Side-chain swaps in a nanobody against PncC

Target, nicotinamide-nucleotide amidohydrolase PncC from Gammaproteobacteria: MSFKQEMTLTAGSVSQLLLRKNWQLVTAESCTGGLIGAVCTDLSGSSAWFFGGVISYANEAKERGLGVNPDTLKTYGAVSEQTVEQMCAGALRLGGDVAIAVSGVAGPSGGTQDKPVGCVYIGWQVKGKSPQVQRFQFAGNREAIREATVLAALDGLIERLTADEK

Starting nanobody, numbered sequentially along the chain: EVQLLESGGGLVQPGGSLRLSCAASGFTFEYYAMSWVRQAPGKGPEWVSGISGIDGETYYADSVKGRFTISRDNSKNTLYLQMNSLRAEDTAVYYCARIHIALVAPGTHYRGQGTLVTVSS

The two are predicted to dock like this:
């Protein structure tokens, strides 16, 4: 079953939050392949709050497109807290006010014991502030893992941008 | 921590009505889209209805359009599902969810324990 309705609903909530702040979202996507951007831009009027992003699927794309350090990729791998932090910083150099970065193992192959299929790191960073990263372990097939990543990224953005309002 | 508690389920005859409630805590409720998801015996989860956060726009599965109404009261951190013209196929456990339960990793709870709705003569 596709979670398109839930992705649309969550993106709608993000849009209203960012419009209230007069902020733009920038993305750095690996395992989602651009799906975060697609979900965001499926909403009419998204140009007011969605800046753009980089799809950095290969390691060279992370290095050249987002400025991820080759030593970081060698030491920690593409699916790591360290890589996702640098992806956020790279996205923010492109533009926008807040970044989402995602890197993970969508499967069905490519998993390891340390980073099995469904292992995804998601990062959030507000311009001028330290990044925050969270590791997730999602269940399901490749489509489910990619969609769960979109949902968790957008949900986590709401959480982090509204934490001070509690 | 995120907590969601559903109530209002029960046994009802075909054509009857029920109103489900979901009490939410542990997050800033008004900013989050919320959904009702149901699971009939022996079947996978089915998304029923959703409502966006700030602007409150509503969405429905085709199987429930015109019969079910989702709403929220942000001042009470409560989500509702008004179910009218109930049919036997609406029999399921109904869950209130921030994210669809099939996608949530083990040990994270973005849904409640559910409330049983049984539609039978």
């Amino acid at each position: 079953m596709s979670f398109k309705q839930e992705m649309t609903l969550t993106a709608g909530s993000v849009s209203q939050l960012l419009l209230r702040k007069n902020w733009q979202l920038v993305t750095a996507e690996s395992c989602t392949g651009g799906l975060i951007g697609a979900v965001c831009t499926d909403l009419s009027g998204s140009s007011a709050w969605f800046f753009g992003g980089v799809i950095s699927y290969a390691n060279e794309a992370k290095e050249r497109g987002l400025g991820v350090n080759p030593d970081t990729l060698k030491t920690y791998g593409a699916v790591s807290e360290q890589t996702v932090e640098q992806m956020c910083a790279g996205a923010l150099r492109l533009g926008g006010d807040v970044a989402i970065a995602v890197s993970g193992v969508a499967g069905p192959s490519g998993g390891t014991q340390d980073k099995p299929v469904g292992c995804v790191y998601i990062g959030w960073q507000v311009k001028g502030k330290s990044p925050q990263v969270q590791r997730f372990q999602f269940a399901g097939n490749r489509e489910a893992i990619r969609e769960a990543t979109v949902l968790a990224a957008l949900d986590g953005l709401i959480e982090r941008l509204t934490a001070d309002e509690k | 921590e995120v907590q969601l508690l559903e109530s209002g389920g029960g046994l009802v005859q075909p054509g009857g009505s029920l109103r489900l409630s979901c009490a939410a805590s542990g997050f800033t409720f008004e900013y989050y889209a919320m959904s009702w998801v149901r699971q009939a015996p022996g079947k996978g989860p089915e998304w029923v209805s959703g409502i966006s956060g700030i602007d409150g726009e509503t969405y429905y599965a085709d199987s429930v359009k015109g019969r079910f109404t989702i709403s929220r009261d942000n001042s009470k951190n409560t989500l509702y599902l008004q179910m009218n013209s109930l049919r036997a196929e609406d029999t399921a456990v109904y869950y209130c969810a921030r994210i669809h339960i099939a996608l949530v990793a083990p040990g994270t709870h973005y849904r409640g324990q559910g409330t049983l709705v049984t539609v039978s003569s």

All structures and binding effects described here are computed predictions, not laboratory measurements.

Round 1. In the nanobody, Tyr31 of CDR1 lies against target Leu17, Thr162 and Glu165 and hydrogen-bonds to the last, while Ala105 of CDR3 grazes target Gln137. What does Tyr31→Arg/Ala105→Leu do? Prediction: Binding is much weaker. No reliable pose emerges to show why, and the starting design remains the parent for the next swaps.

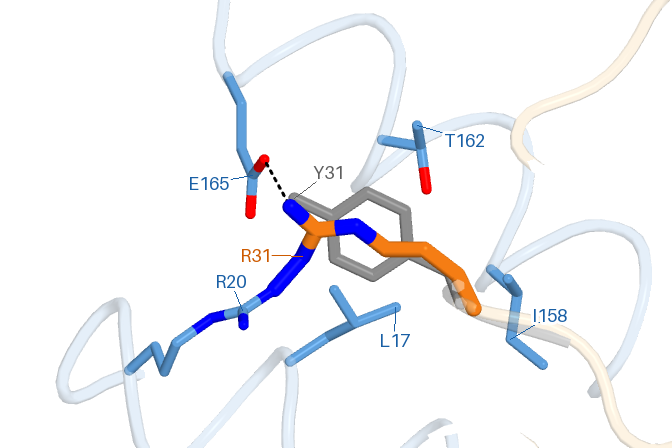
Tyr31→Arg near target Leu17, Thr162 and Glu165, with the old side chain gray, the new one orange and target residues blue. These views use one predicted model apiece and draw its polar contacts as dashes; only those that persist from model to model count as bonds in the text.

Round 2. His100 in CDR3 touches target Glu6 and makes a backbone hydrogen bond to it. How does Tyr31→Gln/His100→Tyr fare? Prediction: It is far inferior by the score. The nanobody cannot be placed with confidence, and neither swap can be singled out.

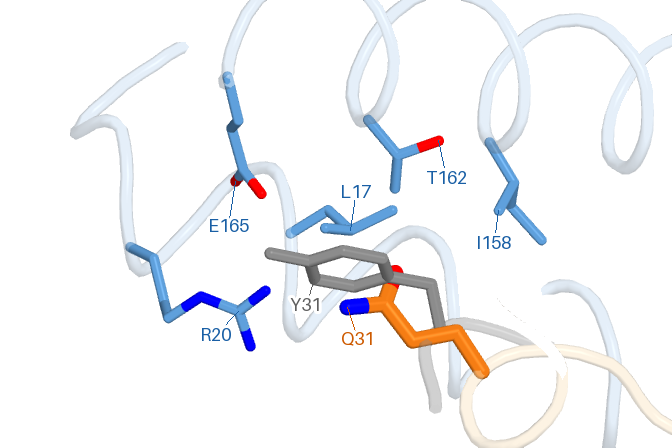
Tyr31→Gln beside target Leu17, Thr162 and Glu165.

Round 3. Thr28 in CDR1 skims target Thr162, and Ile54 in CDR2 rests on target Gln16 and Arg20. What follows from Thr28→Ala/Ile54→Glu? Prediction: Binding is stronger, and this becomes the parent. Glu54 forms a salt bridge with target Arg20, Ala28 makes only glancing contacts, and nanobody Gly53 loses its backbone hydrogen bond to target Ser13. The charge pair is a plausible cause, though the swaps are not tested apart.

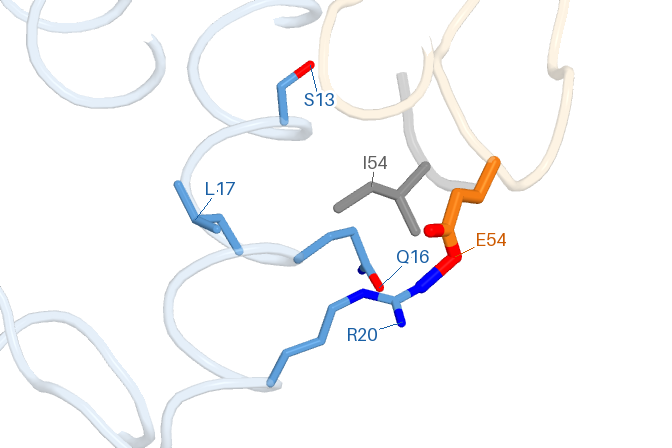
Ile54→Glu beside target Gln16 and Arg20.

Round 4. Tyr32 in CDR1 lies on target Ile158 and Glu159 and hydrogen-bonds to the latter's backbone. Leu103 in CDR3 contacts target Phe3, Ala144 and Ala148. What about Tyr32→Arg/Leu103→Tyr? Prediction: The pair is expected to hurt and is dropped. Arg32 gains salt bridges to target Asp155 and Glu159, but Tyr103 only brushes target Phe138. Losing the leucine's nonpolar contacts may outweigh the added charge pairs.

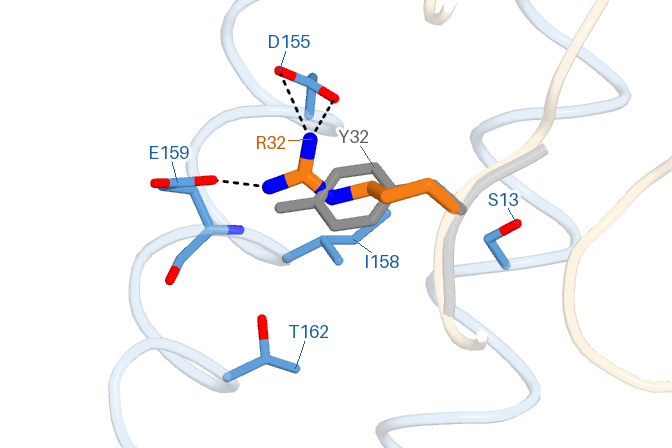
Tyr32→Arg with target Asp155, Ile158 and Glu159.

Round 5. Ala33 in CDR1 touches target Leu9 and makes a backbone hydrogen bond to target Ser13. Tyr110 in CDR3 leans on target Phe136 and Asp155. How does Ala33→Tyr/Tyr110→Ile compare? Prediction: Binding is far weaker than the parent's. Tyr33 reaches target Glu6 and Leu9 but lacks the hydrogen bond, Ile110 has no lasting contact, and framework Trp47 leaves target Gln5 and Glu6. Crowding at 33 or lost packing at 110 could be responsible.

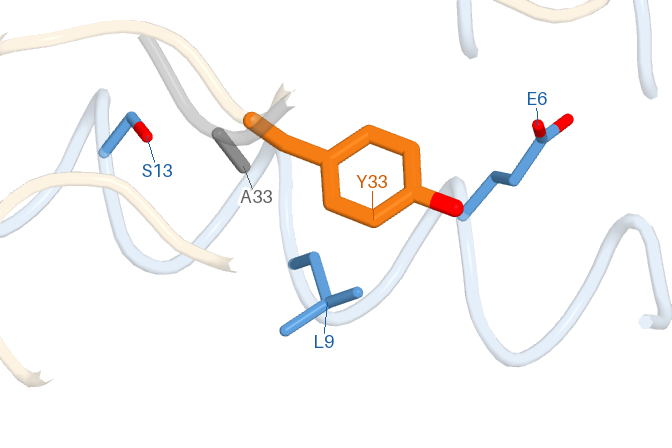
Ala33→Tyr with target Glu6, Leu9 and Ser13.

Round 6. Ser35 in CDR1 just reaches target Glu6, while nanobody Glu54 pairs with target Arg20. What comes of Ser35→Asn/Glu54→Tyr? Prediction: By the score it is inferior, so the parent stays. Asn35 makes no stable contact, and Tyr54 lies against target Gly12 and Gln16. That packing may be a poor substitute for the salt bridge.

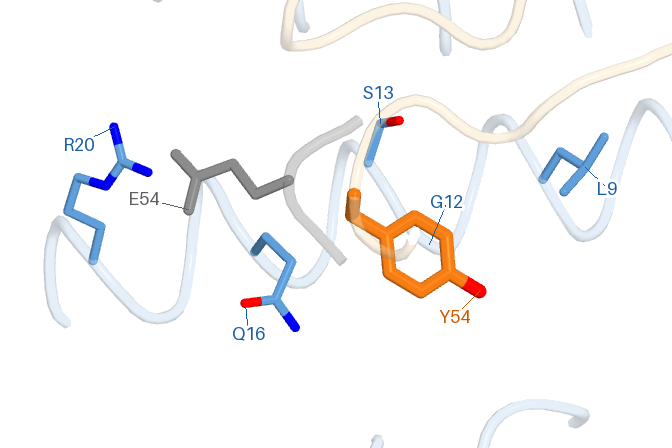
Glu54→Tyr with target Gly12, Gln16 and Arg20.

Round 7. The parent's Tyr31 now adds a backbone hydrogen bond to target Ser13 to its original contacts, and Val104 in CDR3 grazes target Gln137 and Phe138. What does Tyr31→Thr/Val104→Ile do? Prediction: It is expected to hurt greatly. Thr31 keeps only the backbone bond, while Ile104 meets target Phe3. Threonine is probably too short to span the two target helices that tyrosine touches.

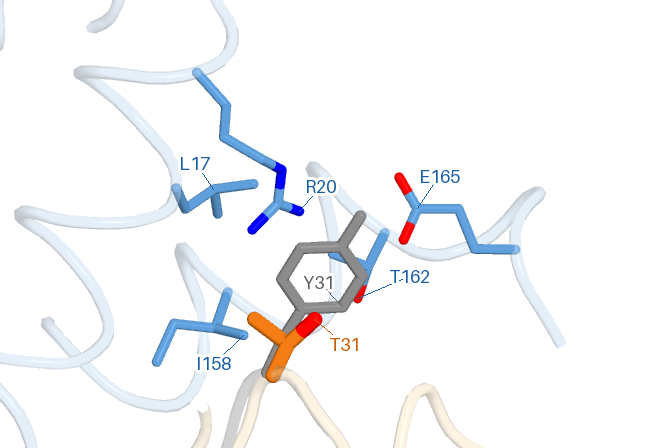
Tyr31→Thr near target Leu17, Thr162 and Glu165.

Round 8. Ile99 in CDR3 sits against target Leu151 and Asp155. How does Ile99→Gln fare? Prediction: Binding is much weaker. Gln99 hydrogen-bonds to target Asp155 but loses Leu151, and the pose shifts, costing nanobody Ala33 its hydrogen bond and Trp47 its contacts. This lone swap suggests that nonpolar packing here helps seat the whole nanobody.

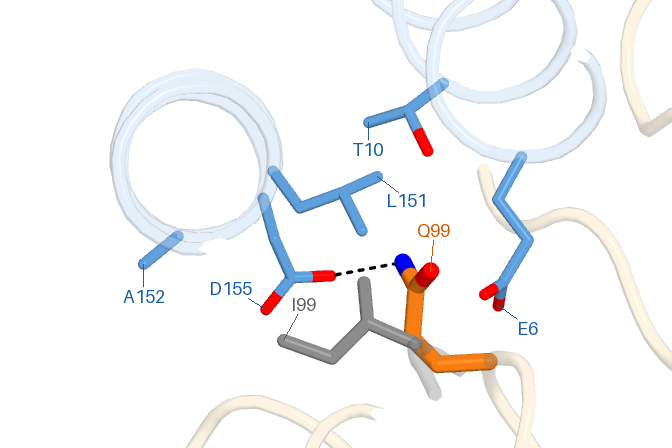
Ile99→Gln with target Leu151, Ala152 and Asp155.

Round 9. Gly53 in CDR2 has no persistent target contact in the parent. What follows from Gly53→Ser? Prediction: The swap is expected to help and is carried forward. Ser53 hydrogen-bonds to target Ser13 and Gln16. Its small hydroxyl side chain seems well suited to these polar residues, which lie about one helical turn apart.

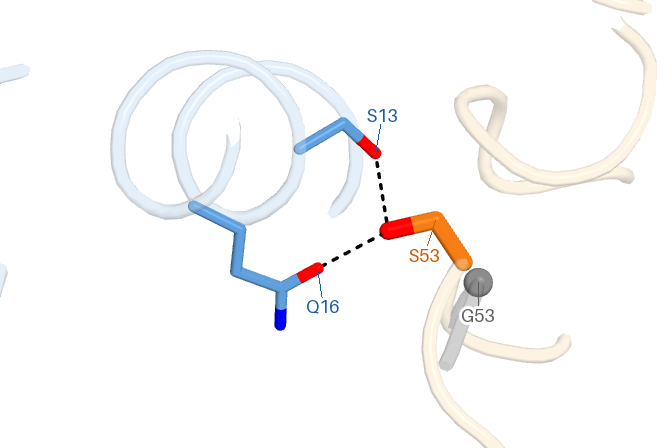
Gly53→Ser with target Ser13 and Gln16.

Round 10. Nanobody Tyr31 and Tyr32 together cover target Leu17, Ile158, Glu159, Thr162 and Glu165. What about Tyr31→Asp/Tyr32→Val? Prediction: The variant is far inferior by the score. It has no trustworthy pose, but removing both rings and adding a negative charge near target glutamates are plausible causes.

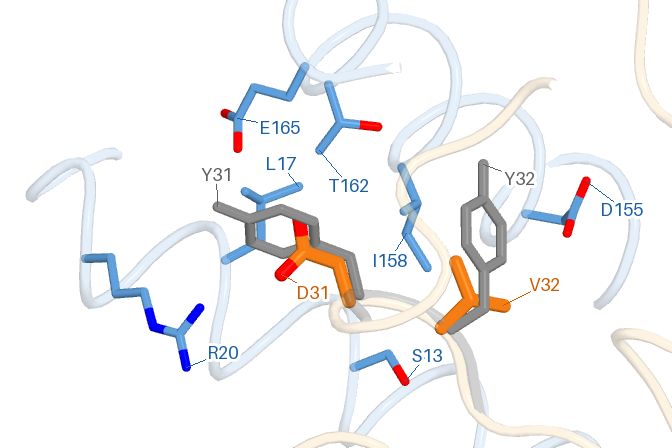
Tyr31→Asp/Tyr32→Val overlaid on the parent's pose, near target Leu17, Ile158 and Glu165.

Round 11. Nanobody Tyr32 contacts target Ile158 and Glu159, and nanobody Ile99 contacts target Leu151 and Asp155. How does Tyr32→Trp/Ile99→Leu compare? Prediction: Binding is about unchanged, and the parent is retained. Trp32 covers target Asp155, Ile158 and Glu159, while Leu99 moves to target Met1, Glu6 and Leu9. Nanobody Glu30 and Tyr31 gain polar links to target Arg20, but Tyr31 leaves target Glu165 and nanobody Ala33 loses its hydrogen bond. Gains and losses appear to cancel.

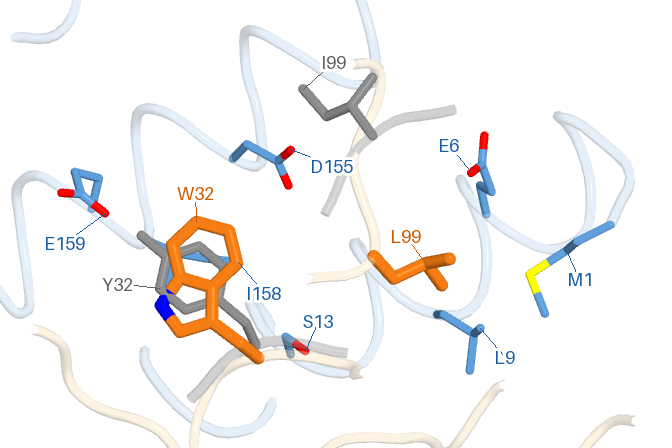
Tyr32→Trp/Ile99→Leu with target Met1, Glu6, Leu9, Asp155, Ile158 and Glu159.

Round 12. With the parent's Ile99 still on target Leu151 and Asp155, what does Ile99→Leu do alone? Prediction: Binding is weaker. Leu99 keeps only target Asp155, and nanobody Glu54 loses its salt bridge. Side-chain shape seems to matter as well as nonpolar character, and the result implies that Trp32 offsets this swap in round 11.

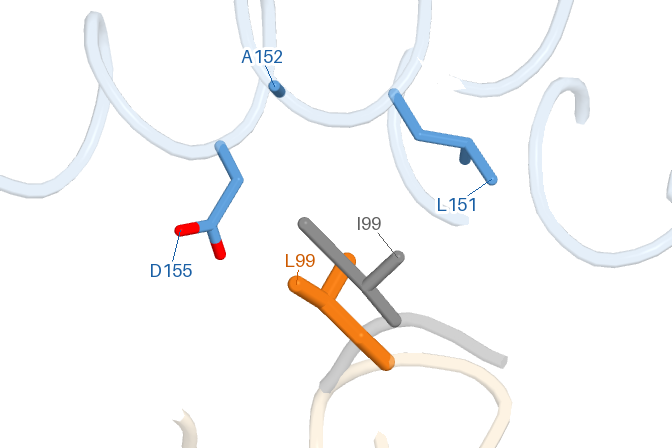
Ile99→Leu with target Leu151, Ala152 and Asp155.

Round 13. Nanobody Tyr31 hydrogen-bonds to target Glu165, whereas His109 in CDR3 has no regular target partner. What comes of Tyr31→Glu/His109→Arg? Prediction: The pair is expected to hurt badly. No dependable pose is found, so lost ring packing and repulsion from target Glu165 remain conjectures.

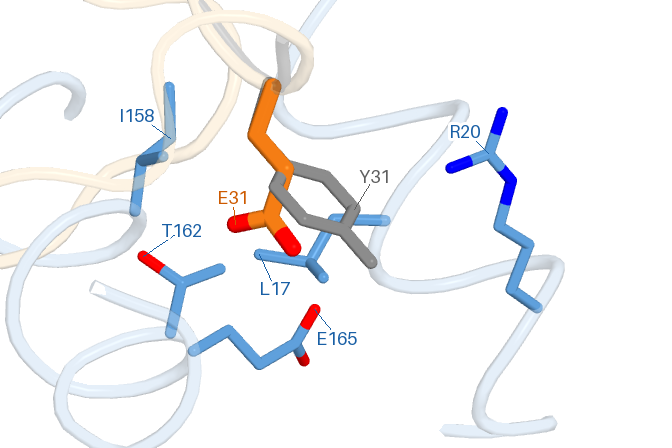
Tyr31→Glu overlaid on the parent's pose, near target Leu17, Thr162 and Glu165.

Round 14. Arg98 in CDR3 forms salt bridges with target Asp155 and Glu159, and nanobody Ser35 skims target Glu6 and Leu9. How does Ser35→Leu/Arg98→His fare? Prediction: Binding is far weaker. Leu35 reaches target Met1, but His98 only grazes target Asp155. Nanobody Glu54 and Ile99 also lose their respective links to target Arg20 and Leu151. Histidine, shorter and mostly uncharged, probably cannot replace arginine at this acidic patch.

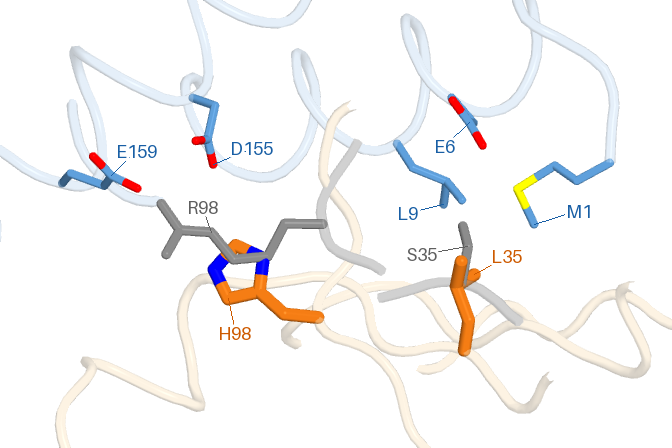
Ser35→Leu/Arg98→His with target Met1, Asp155 and Glu159.

Round 15. Nanobody Tyr32 rests on target Ile158 and Glu159 and hydrogen-bonds to the latter's backbone, while nanobody His100 now lies against target Phe3 and Glu6. What follows from Tyr32→Phe/His100→Phe? Prediction: The variant is superior by the score and becomes the parent. Phe32 keeps the packing without the hydrogen bond, and Phe100 makes a backbone hydrogen bond to target Glu6. The tyrosine hydroxyl appears dispensable, but the contacts do not clearly explain the gain or assign it to either swap.

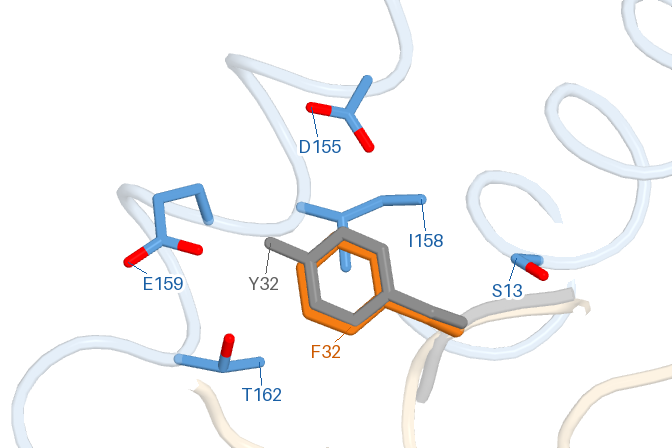
Tyr32→Phe with target Asp155, Ile158 and Glu159.

Round 16. Nanobody Phe32 covers target Ile158 and Glu159, and Tyr59 in CDR2 touches target Leu9. What does Phe32→Val/Tyr59→Ile do? Prediction: Binding is much weaker. Val32 only brushes target Ser13 and Ile158, whereas Ile59 keeps target Leu9 and adds Gln5. The missing ring at 32 looks the likelier cause, though it is not isolated.

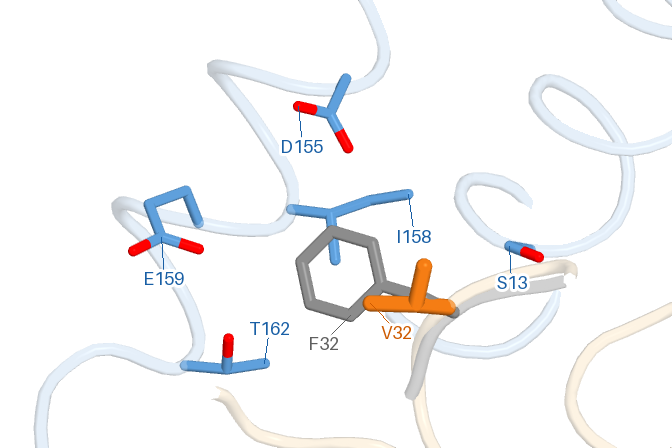
Phe32→Val with target Ser13, Ile158 and Glu159.

Round 17. Nanobody Ser53 hydrogen-bonds to target Ser13 and Gln16, and nanobody Arg98 pairs with target Asp155 and Glu159. How does Ser53→Asp/Arg98→Gly compare? Prediction: By the score it is far inferior to the parent. No convincing pose results. Glycine cannot form the salt bridges, and aspartate cannot donate a hydrogen bond as serine's hydroxyl does, so both may contribute.

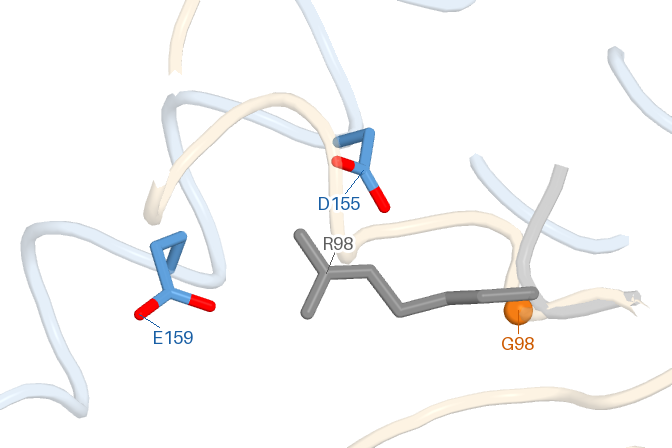
Arg98→Gly overlaid on the parent's pose, beside target Asp155 and Glu159.

The best design is the parent from round 15, carrying Thr28→Ala/Tyr32→Phe/Gly53→Ser/Ile54→Glu/His100→Phe. Its predicted binding is far stronger than the starting design's, and its interface is modelled with confidence.

Final nanobody: EVQLLESGGGLVQPGGSLRLSCAASGFAFEYFAMSWVRQAPGKGPEWVSGISSEDGETYYADSVKGRFTISRDNSKNTLYLQMNSLRAEDTAVYYCARIFIALVAPGTHYRGQGTLVTVSS

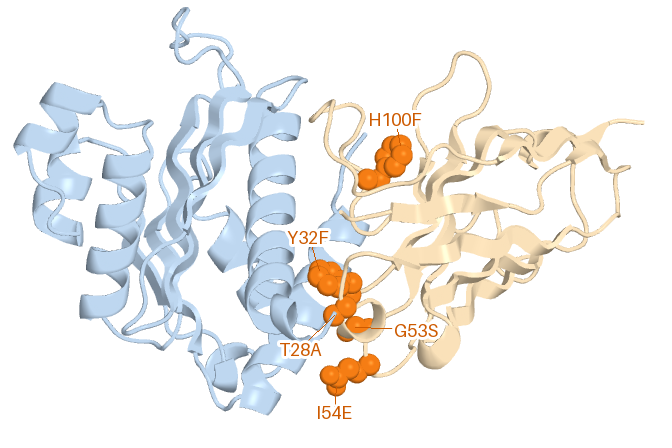
The final complex, with the target pale blue, the nanobody pale orange and the side chains that differ from the start as orange spheres.

Along the target's acidic C-terminal helix, the predictions favor a binder that combines aromatic rings, a positive charge and close nonpolar packing. They prefer tyrosine at 31, spanning target Leu17, Thr162 and Glu165, an aromatic ring at 32 on target Ile158 and Glu159, and arginine at 98 to pair with target Asp155 and Glu159. Those preferences are inferred from paired swaps. Single swaps support isoleucine at 99, against target Leu151, over both leucine and glutamine.

Along the target's N-terminal helix, the predictions favor serine at 53 to hydrogen-bond with target Ser13 and Gln16. Less directly, they support glutamate at 54 opposite target Arg20, a small residue at 33 beside target Leu9 and Ser13, and phenylalanine at 100 near target Glu6. They argue against putting a charged or smaller polar residue at binder position 31, shrinking 32 to valine, removing the charge at 98, or giving up established nonpolar packing for a new polar contact.